# Side-chain choices in a minibinder for PilT

The target is the twitching motility protein PilT from Actinomycetota, possibly a single domain of it: MTYLLDTHALVWALTAPEKLSARAREVITDLGNELAVSAASAWELSTKVRLGKWPEADLLLDGFAAHVRRLRAAPLAISIDDSLAAGRLAWVHRDPFDRMLVAQAASRGITIITMDRAIADYAVSTLW

The starting design is a 65-residue minibinder: NIDFSKLSEEEKEALHSEMMGEFFDMYVDFLEENDEDDEEGKEAIEAFEDMMNDMMLSFAEALLQ

Co-folded model of the target and the binder:
Amino acid sequence: MTYLLDTHALVWALTAPEKLSARAREVITDLGNELAVSAASAWELSTKVRLGKWPEADLLLDGFAAHVRRLRAAPLAISIDDSLAAGRLAWVHRDPFDRMLVAQAASRGITIITMDRAIADYAVSTLW
Amino acid sequence: NIDFSKLSEEEKEALHSEMMGEFFDMYVDFLEENDEDDEEGKEAIEAFEDMMNDMMLSFAEALLQ
């Protein structure tokens, strides 16, 4: 199965695995699963670290691609089609990073690993 | 500037990726100047997010005309 990590799940998988649910941790560590990490998460991470809102993630900005490879996660670029899908979501949620993650997951038929209730309540497959 | 109809599919995706980075950088700069816990700041952030989501959609549409 292929899973898209949301930004918090990505950070916790790399820095604080005890903050993941038991189910999320099992999925992330199972070598039979494929993981994806969106470029939108790279931008969200750099944003929140720069704003001082996520200091524990600061060390991940250096060598971000290597950290993603350490998780065995595939990087997922933001395509033109992804931006169309994100902009057209019938969703009142405004956060552009969340809209992009949801659009990318929905268009690929993959599950997002997230604890975010707004994402879980939208018509997209989620796991926590 | 750039005539999008003359770009290859690969060039369109590269330009799109570059512009997405610029859109996200503008969002970060805006968030640095506005406090989401303040009522006026929250309203400003929501208005900016609406505008930015519209700009991102419009740019993608223009690339695919």

The site on the target combines nonpolar side chains (Trp43, Leu51, Ile78, Ile80, Leu84, Pro96 and Phe97) with the small polar Ser83 and the positively charged Arg50, Lys53, Arg88 and Arg94. The binder meets this surface with two helices.

All structures and effects on binding described here are computed predictions, not laboratory measurements. Each variant carries replacements in the binder and is compared with the parent sequence, meaning the best design up to that point.

## 1. H16I/A60F

H16I/A60F is predicted to be strongly deleterious. In the parent sequence, His16 on helix 1 lies against target residues Ile78 to Ile80 and hydrogen bonds to Ser83 and the Ile78 backbone. Ala60 on helix 2 touches target Leu84. The variant cannot be placed reliably, so lost hydrogen bonds and crowding by phenylalanine are only possible explanations.

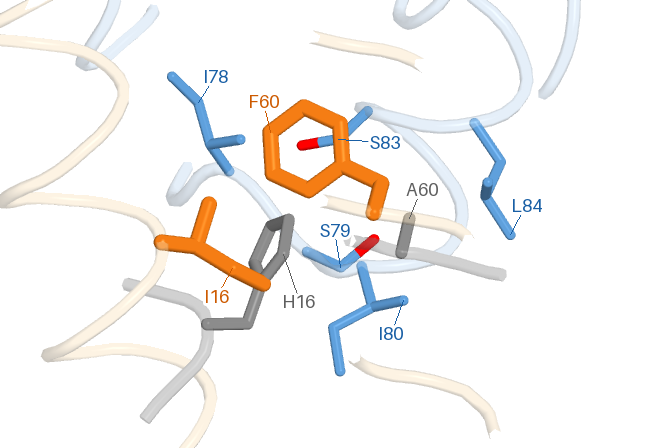
H16I/A60F, with old side chains in gray, new ones in orange, and target Ile78, Ile80, Ser83 and Leu84 in blue. Only one of the repeated predictions is pictured each time, with dashes for its possible hydrogen bonds; the text follows the consensus of the predictions, so the two can differ.

## 2. H16F/N53Q

The H16F/N53Q variant is predicted to bind far worse, and its position on the target is uncertain. Phenylalanine keeps a ring at binder position 16 but cannot make histidine's hydrogen bonds. Lengthening Asn53 on helix 2 may also disturb its hydrogen bond to the target's Arg94 backbone.

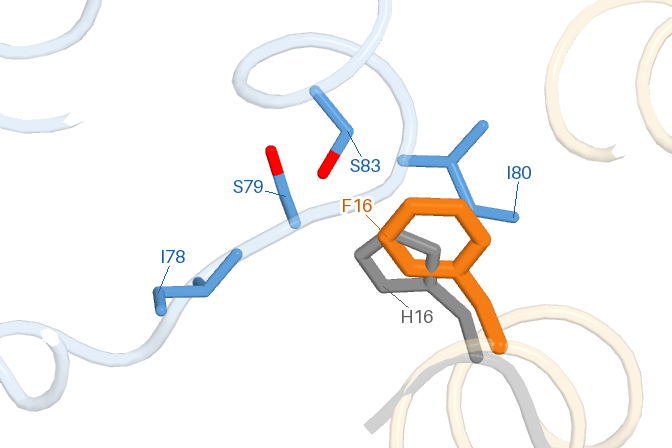
H16F beside target Ile78, Ser79, Ile80 and Ser83.

## 3. E49Q/L57K

Together, the helix 2 replacements E49Q/L57K are predicted to be beneficial, and both enter the parent sequence. Binder Gln49 touches target Arg94, as glutamate does. Binder Lys57 keeps leucine's contacts with target Gly87 and Arg88 but leaves Leu84. Elsewhere, binder Ala60 reaches target Ser83, while binder Glu13 loses its hydrogen bond to the target's Ile80 backbone. Neither replacement can be credited alone.

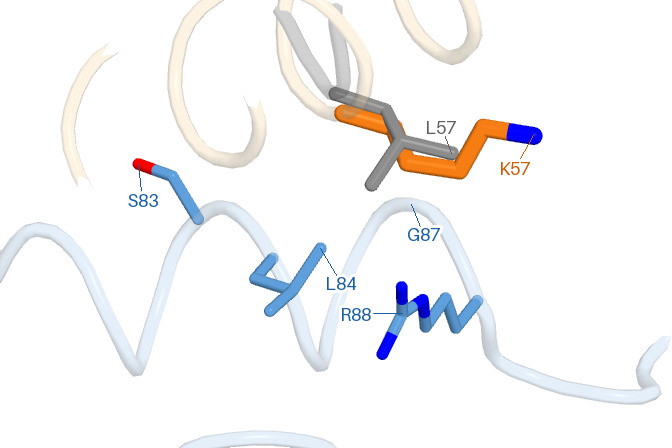
L57K near target Leu84, Gly87 and Arg88.

## 4. F30V/M56I

F30V/M56I is predicted to bind better and becomes the parent sequence. Position 30 on helix 1 has no persistent target contact with either side chain. On helix 2, Ile56 rests against target Ser83, as methionine does. The more rigid isoleucine may fit more snugly, but the contacts do not explain the gain.

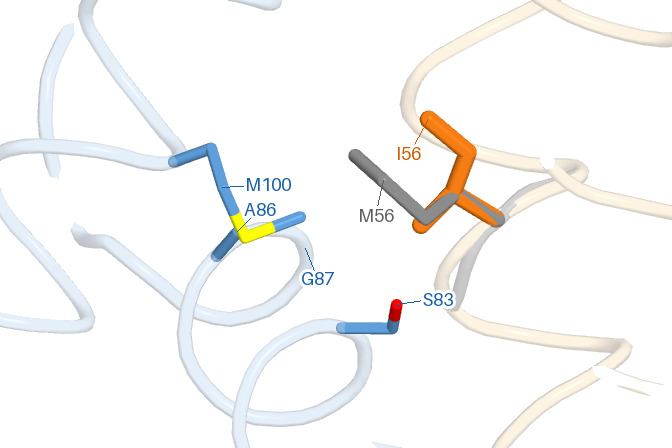
M56I with target Ser83, Ala86, Gly87 and Met100.

## 5. Y27F/D50E

With Y27F/D50E, predicted binding is far worse. The binder's ring at position 27 still meets target Pro96 and Phe97, and its acid at position 50 still pairs with target Arg94. Binder Gln49 gains contact with target Pro96, but binder Asp29 loses its salt bridge to target Arg50. Removing a hydroxyl or lengthening an acid may therefore shift the wider interface, conservative as each appears.

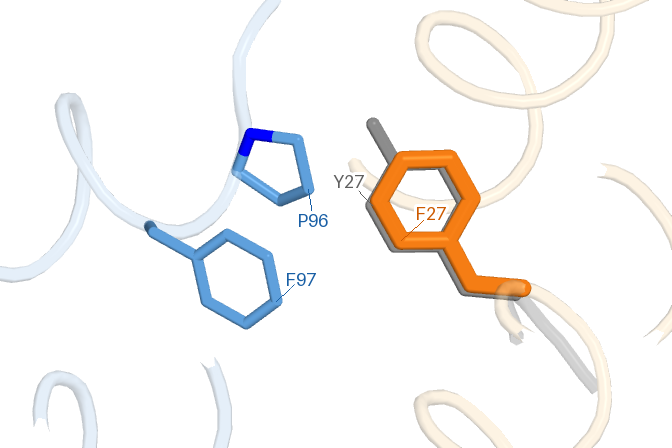
Y27F against target Pro96 and Phe97.

## 6. K12Q

The replacement K12Q is predicted to be deleterious. At this helix 1 position, lysine and glutamine both merely graze target Ile80. The binder loses a positive charge, but the contacts offer no explanation for the result.

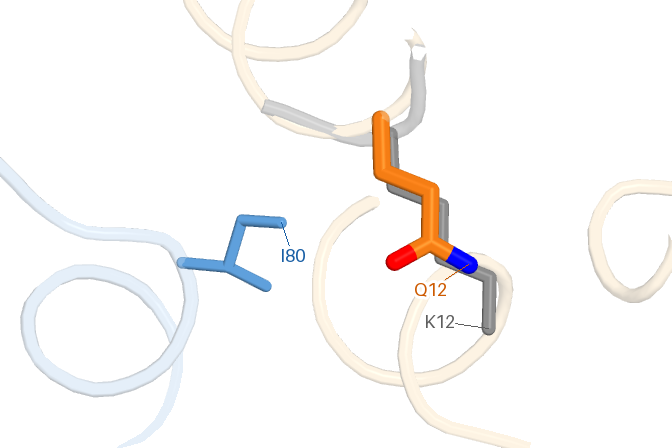
K12Q near target Ile80.

## 7. E61M

E61M is predicted to be neutral and is not carried forward. On helix 2, methionine retains contact with target Leu84 but gives up glutamate's salt bridge to target Arg88, which also loses contact with binder Lys57. Either that bridge contributes little, or nonpolar packing compensates for it.

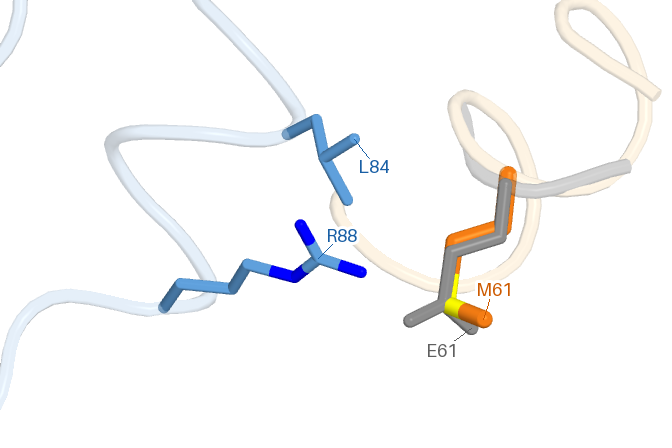
E61M beside target Leu84 and Arg88.

## 8. E32D/E46I

The pair E32D/E46I is predicted to be deleterious. In the parent sequence, Glu32 on helix 1 forms a salt bridge with target Arg50, and Glu46 on helix 2 does so with target Arg94. Both bridges disappear, although packing against target Leu51 and Arg94 remains. Aspartate is probably too short to reach, and isoleucine has no charge.

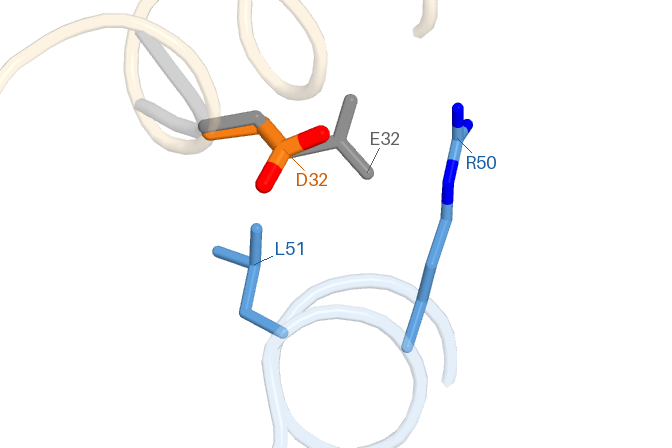
E32D with target Arg50 and Leu51.

## 9. E13D/L31V

E13D/L31V, which shortens two helix 1 side chains, is predicted to bind worse. Binder position 13 still only brushes target Ile80, and position 31 still meets target Leu51, so the contacts show no clear cause. Aspartate and valine both favor helices less than the residues they replace, which may matter.

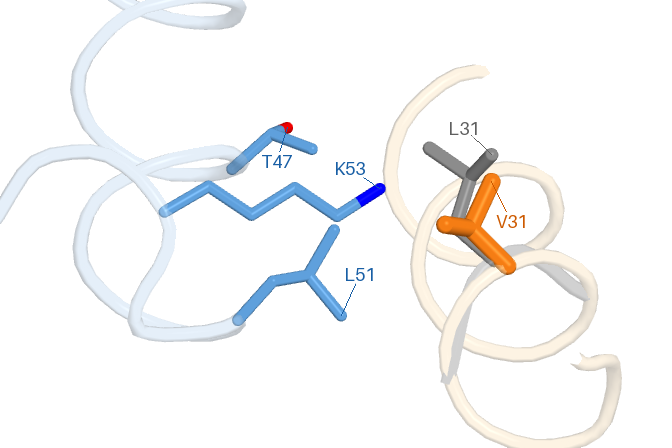
L31V near target Thr47, Leu51 and Lys53.

## 10. H16Q

On its own, H16Q is predicted to be strongly deleterious. Binder Gln16 keeps the hydrogen bond to target Ser83 but no longer packs against that residue or Ile78. Binder Glu13 regains its backbone hydrogen bond, while binder Asp29 loses its salt bridge and binder Leu64 leaves target Leu84. Taken with the isoleucine and phenylalanine variants, this suggests that the site needs histidine's combination of a flat ring and polar atoms.

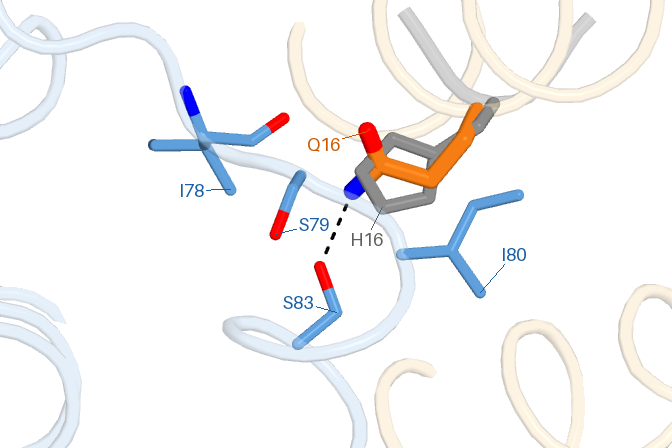
H16Q among target Ile78, Ser79, Ile80 and Ser83.

## 11. I56Q

The I56Q variant is predicted to bind far worse. Binder Gln56 stays against target Ser83 and even adds a hydrogen bond to its backbone. An amide must shed water to enter an interface, and the new bond probably does not repay that cost or replace isoleucine's nonpolar surface.

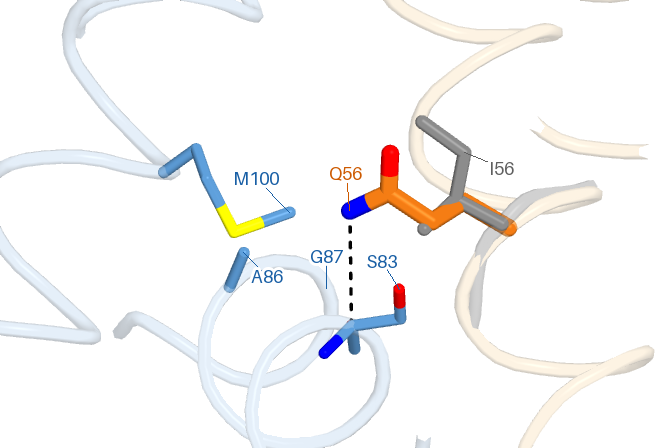
I56Q facing target Ser83, Ala86, Gly87 and Met100.

## 12. F24P/E61I

A strongly deleterious effect is predicted for F24P/E61I. Binder Phe24 lies against target Trp43 and Phe97, whereas proline reaches only Trp43. Binder Ile61 touches target Leu84 but cannot pair with Arg88. Proline probably distorts helix 1, since contacts shift along it: Met20 and Phe23 gain contact with target Trp43, while Asp29 and Glu32 lose their bridges to target Arg50.

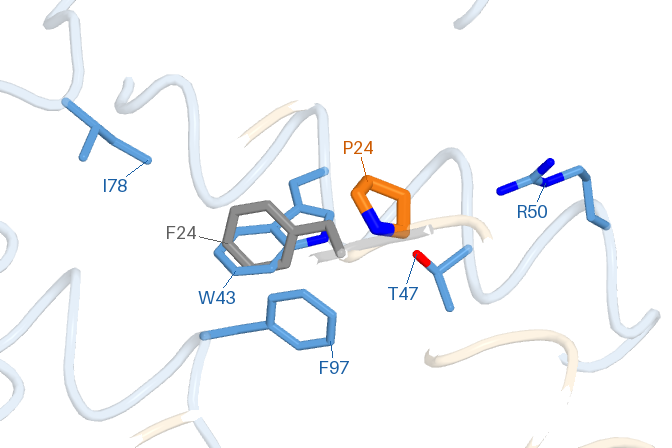
F24P with target Trp43, Arg50, Ile78 and Phe97.

## 13. E36N/I56Y

E36N/I56Y is predicted to bind worse. In the binder's loop, Asn36 loses glutamate's salt bridge to target Lys53, although neighboring Asp35 takes it up. Binder Tyr56 extends beyond target Ser83 to Ala86, Gly87, Pro96 and Met100, and hydrogen bonds to the Pro96 backbone. Binder Leu64 meanwhile leaves target Leu84. The large ring may displace helix 2, though the loop replacement could also be responsible.

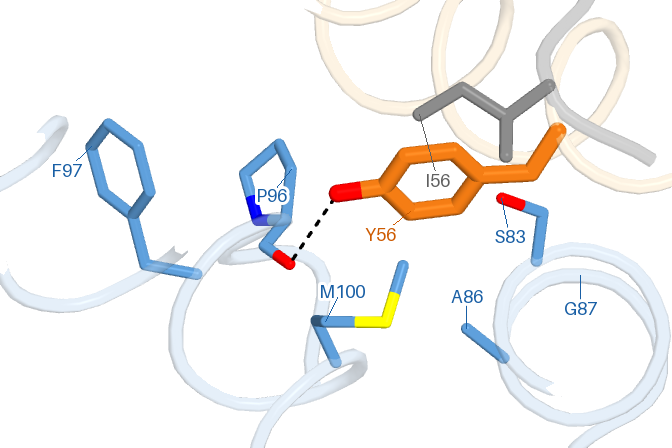
I56Y among target Ser83, Gly87, Pro96 and Met100.

## 14. K57R

The prediction for K57R is neutral, so the parent sequence keeps lysine. Either binder side chain lies along target Gly87 and Arg88. Both are long and positively charged, which may make them interchangeable here.

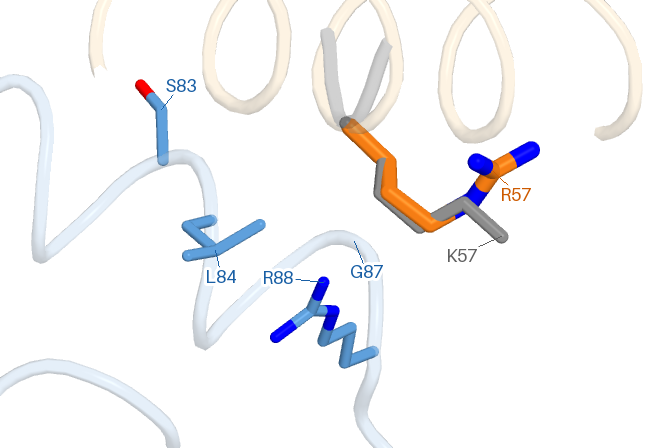
K57R beside target Leu84, Gly87 and Arg88.

## 15. Q49L

Q49L is predicted to be deleterious. Binder Leu49 keeps the contact with target Arg94 and adds target Pro96, which binder Phe24 now touches too. The added packing does not account for the decline. An uncharged polar side chain may simply suit this partly charged target loop better.

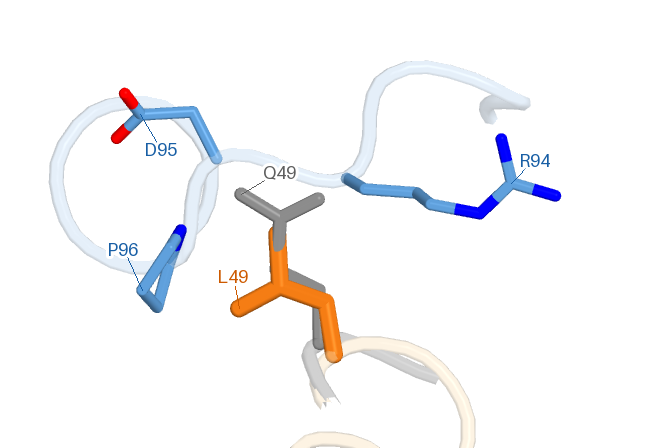
Q49L next to target Arg94, Asp95 and Pro96.

## 16. V28A

V28A is predicted to be beneficial and joins the parent sequence. Binder Ala28 keeps valine's contacts with target Thr47 and Arg50. In addition, binder Phe24 reaches target Ile78, and binder Asp25 reaches target Trp43. Alanine is smaller and more favorable in a helix, so it may let helix 1 settle closer.

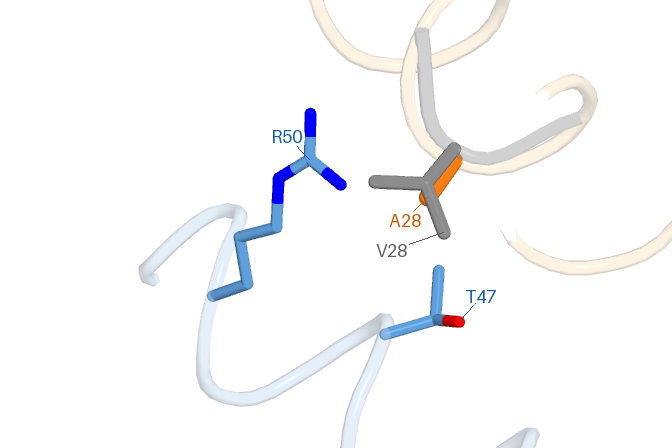
V28A against target Thr47 and Arg50.

## 17. Q49D/D50Q

Q49D/D50Q, which moves an acid one position along helix 2, is predicted to bind far worse. Binder Gln50 loses aspartate's salt bridge to target Arg94 and makes no lasting target contact. Binder Asp49 touches Arg94 without forming a bridge and also meets target Asp95, where like charges may repel. Binder Asp29 loses its bridge to target Arg50 as well. The exact placement of the charge appears to matter.

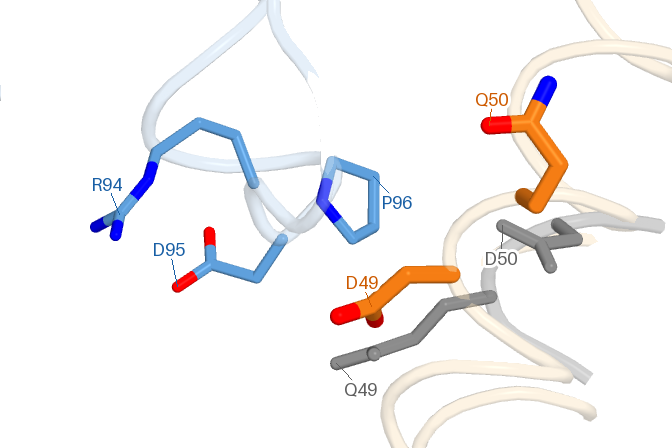
Q49D/D50Q with target Arg94, Asp95 and Pro96.

## The final design and what the target favors

The best design carries V28A/F30V/E49Q/M56I/L57K and is predicted to bind far better than the starting design: NIDFSKLSEEEKEALHSEMMGEFFDMYADVLEENDEDDEEGKEAIEAFQDMMNDMIKSFAEALLQ

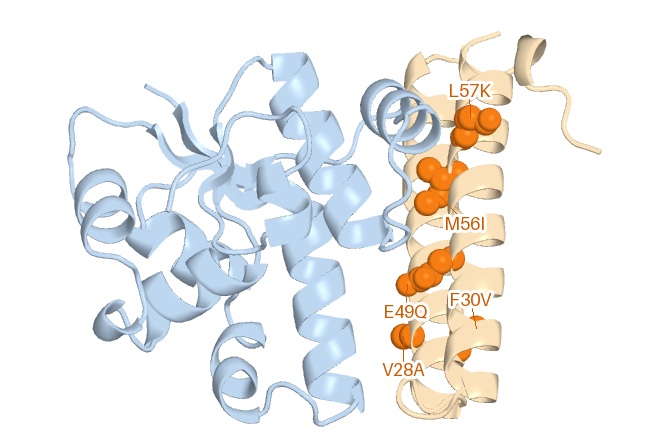
The final complex, with the target in pale blue, the binder in pale orange, and side chains that differ from the start as orange spheres.

On binder helix 1, the predictions favor histidine at position 16, against target Ile78 and Ser83, and a small alanine at 28, against target Thr47. Single replacements support both choices. Aromatic Phe24 and Tyr27 on the binder cover the target's Trp43, Pro96 and Phe97 patch, although the evidence for them comes from paired replacements.

On helix 2, the predictions favor a compact nonpolar residue at 56 and uncharged, polar glutamine at 49. Position 57 accepts lysine or arginine, and 61 accepts glutamate or methionine. The favored design also keeps acids at binder positions 29 and 32 for target Arg50, and at 46 and 50 for target Arg94.

The predictions argue against replacing the binder's His16 or Lys12, or putting glutamine at 56. With less certainty, they also disfavor proline within helix 1, a bulky ring at 56, and shortening or moving the acids that face target Arg50 and Arg94. Extra contacts alone are no guarantee of better predicted binding.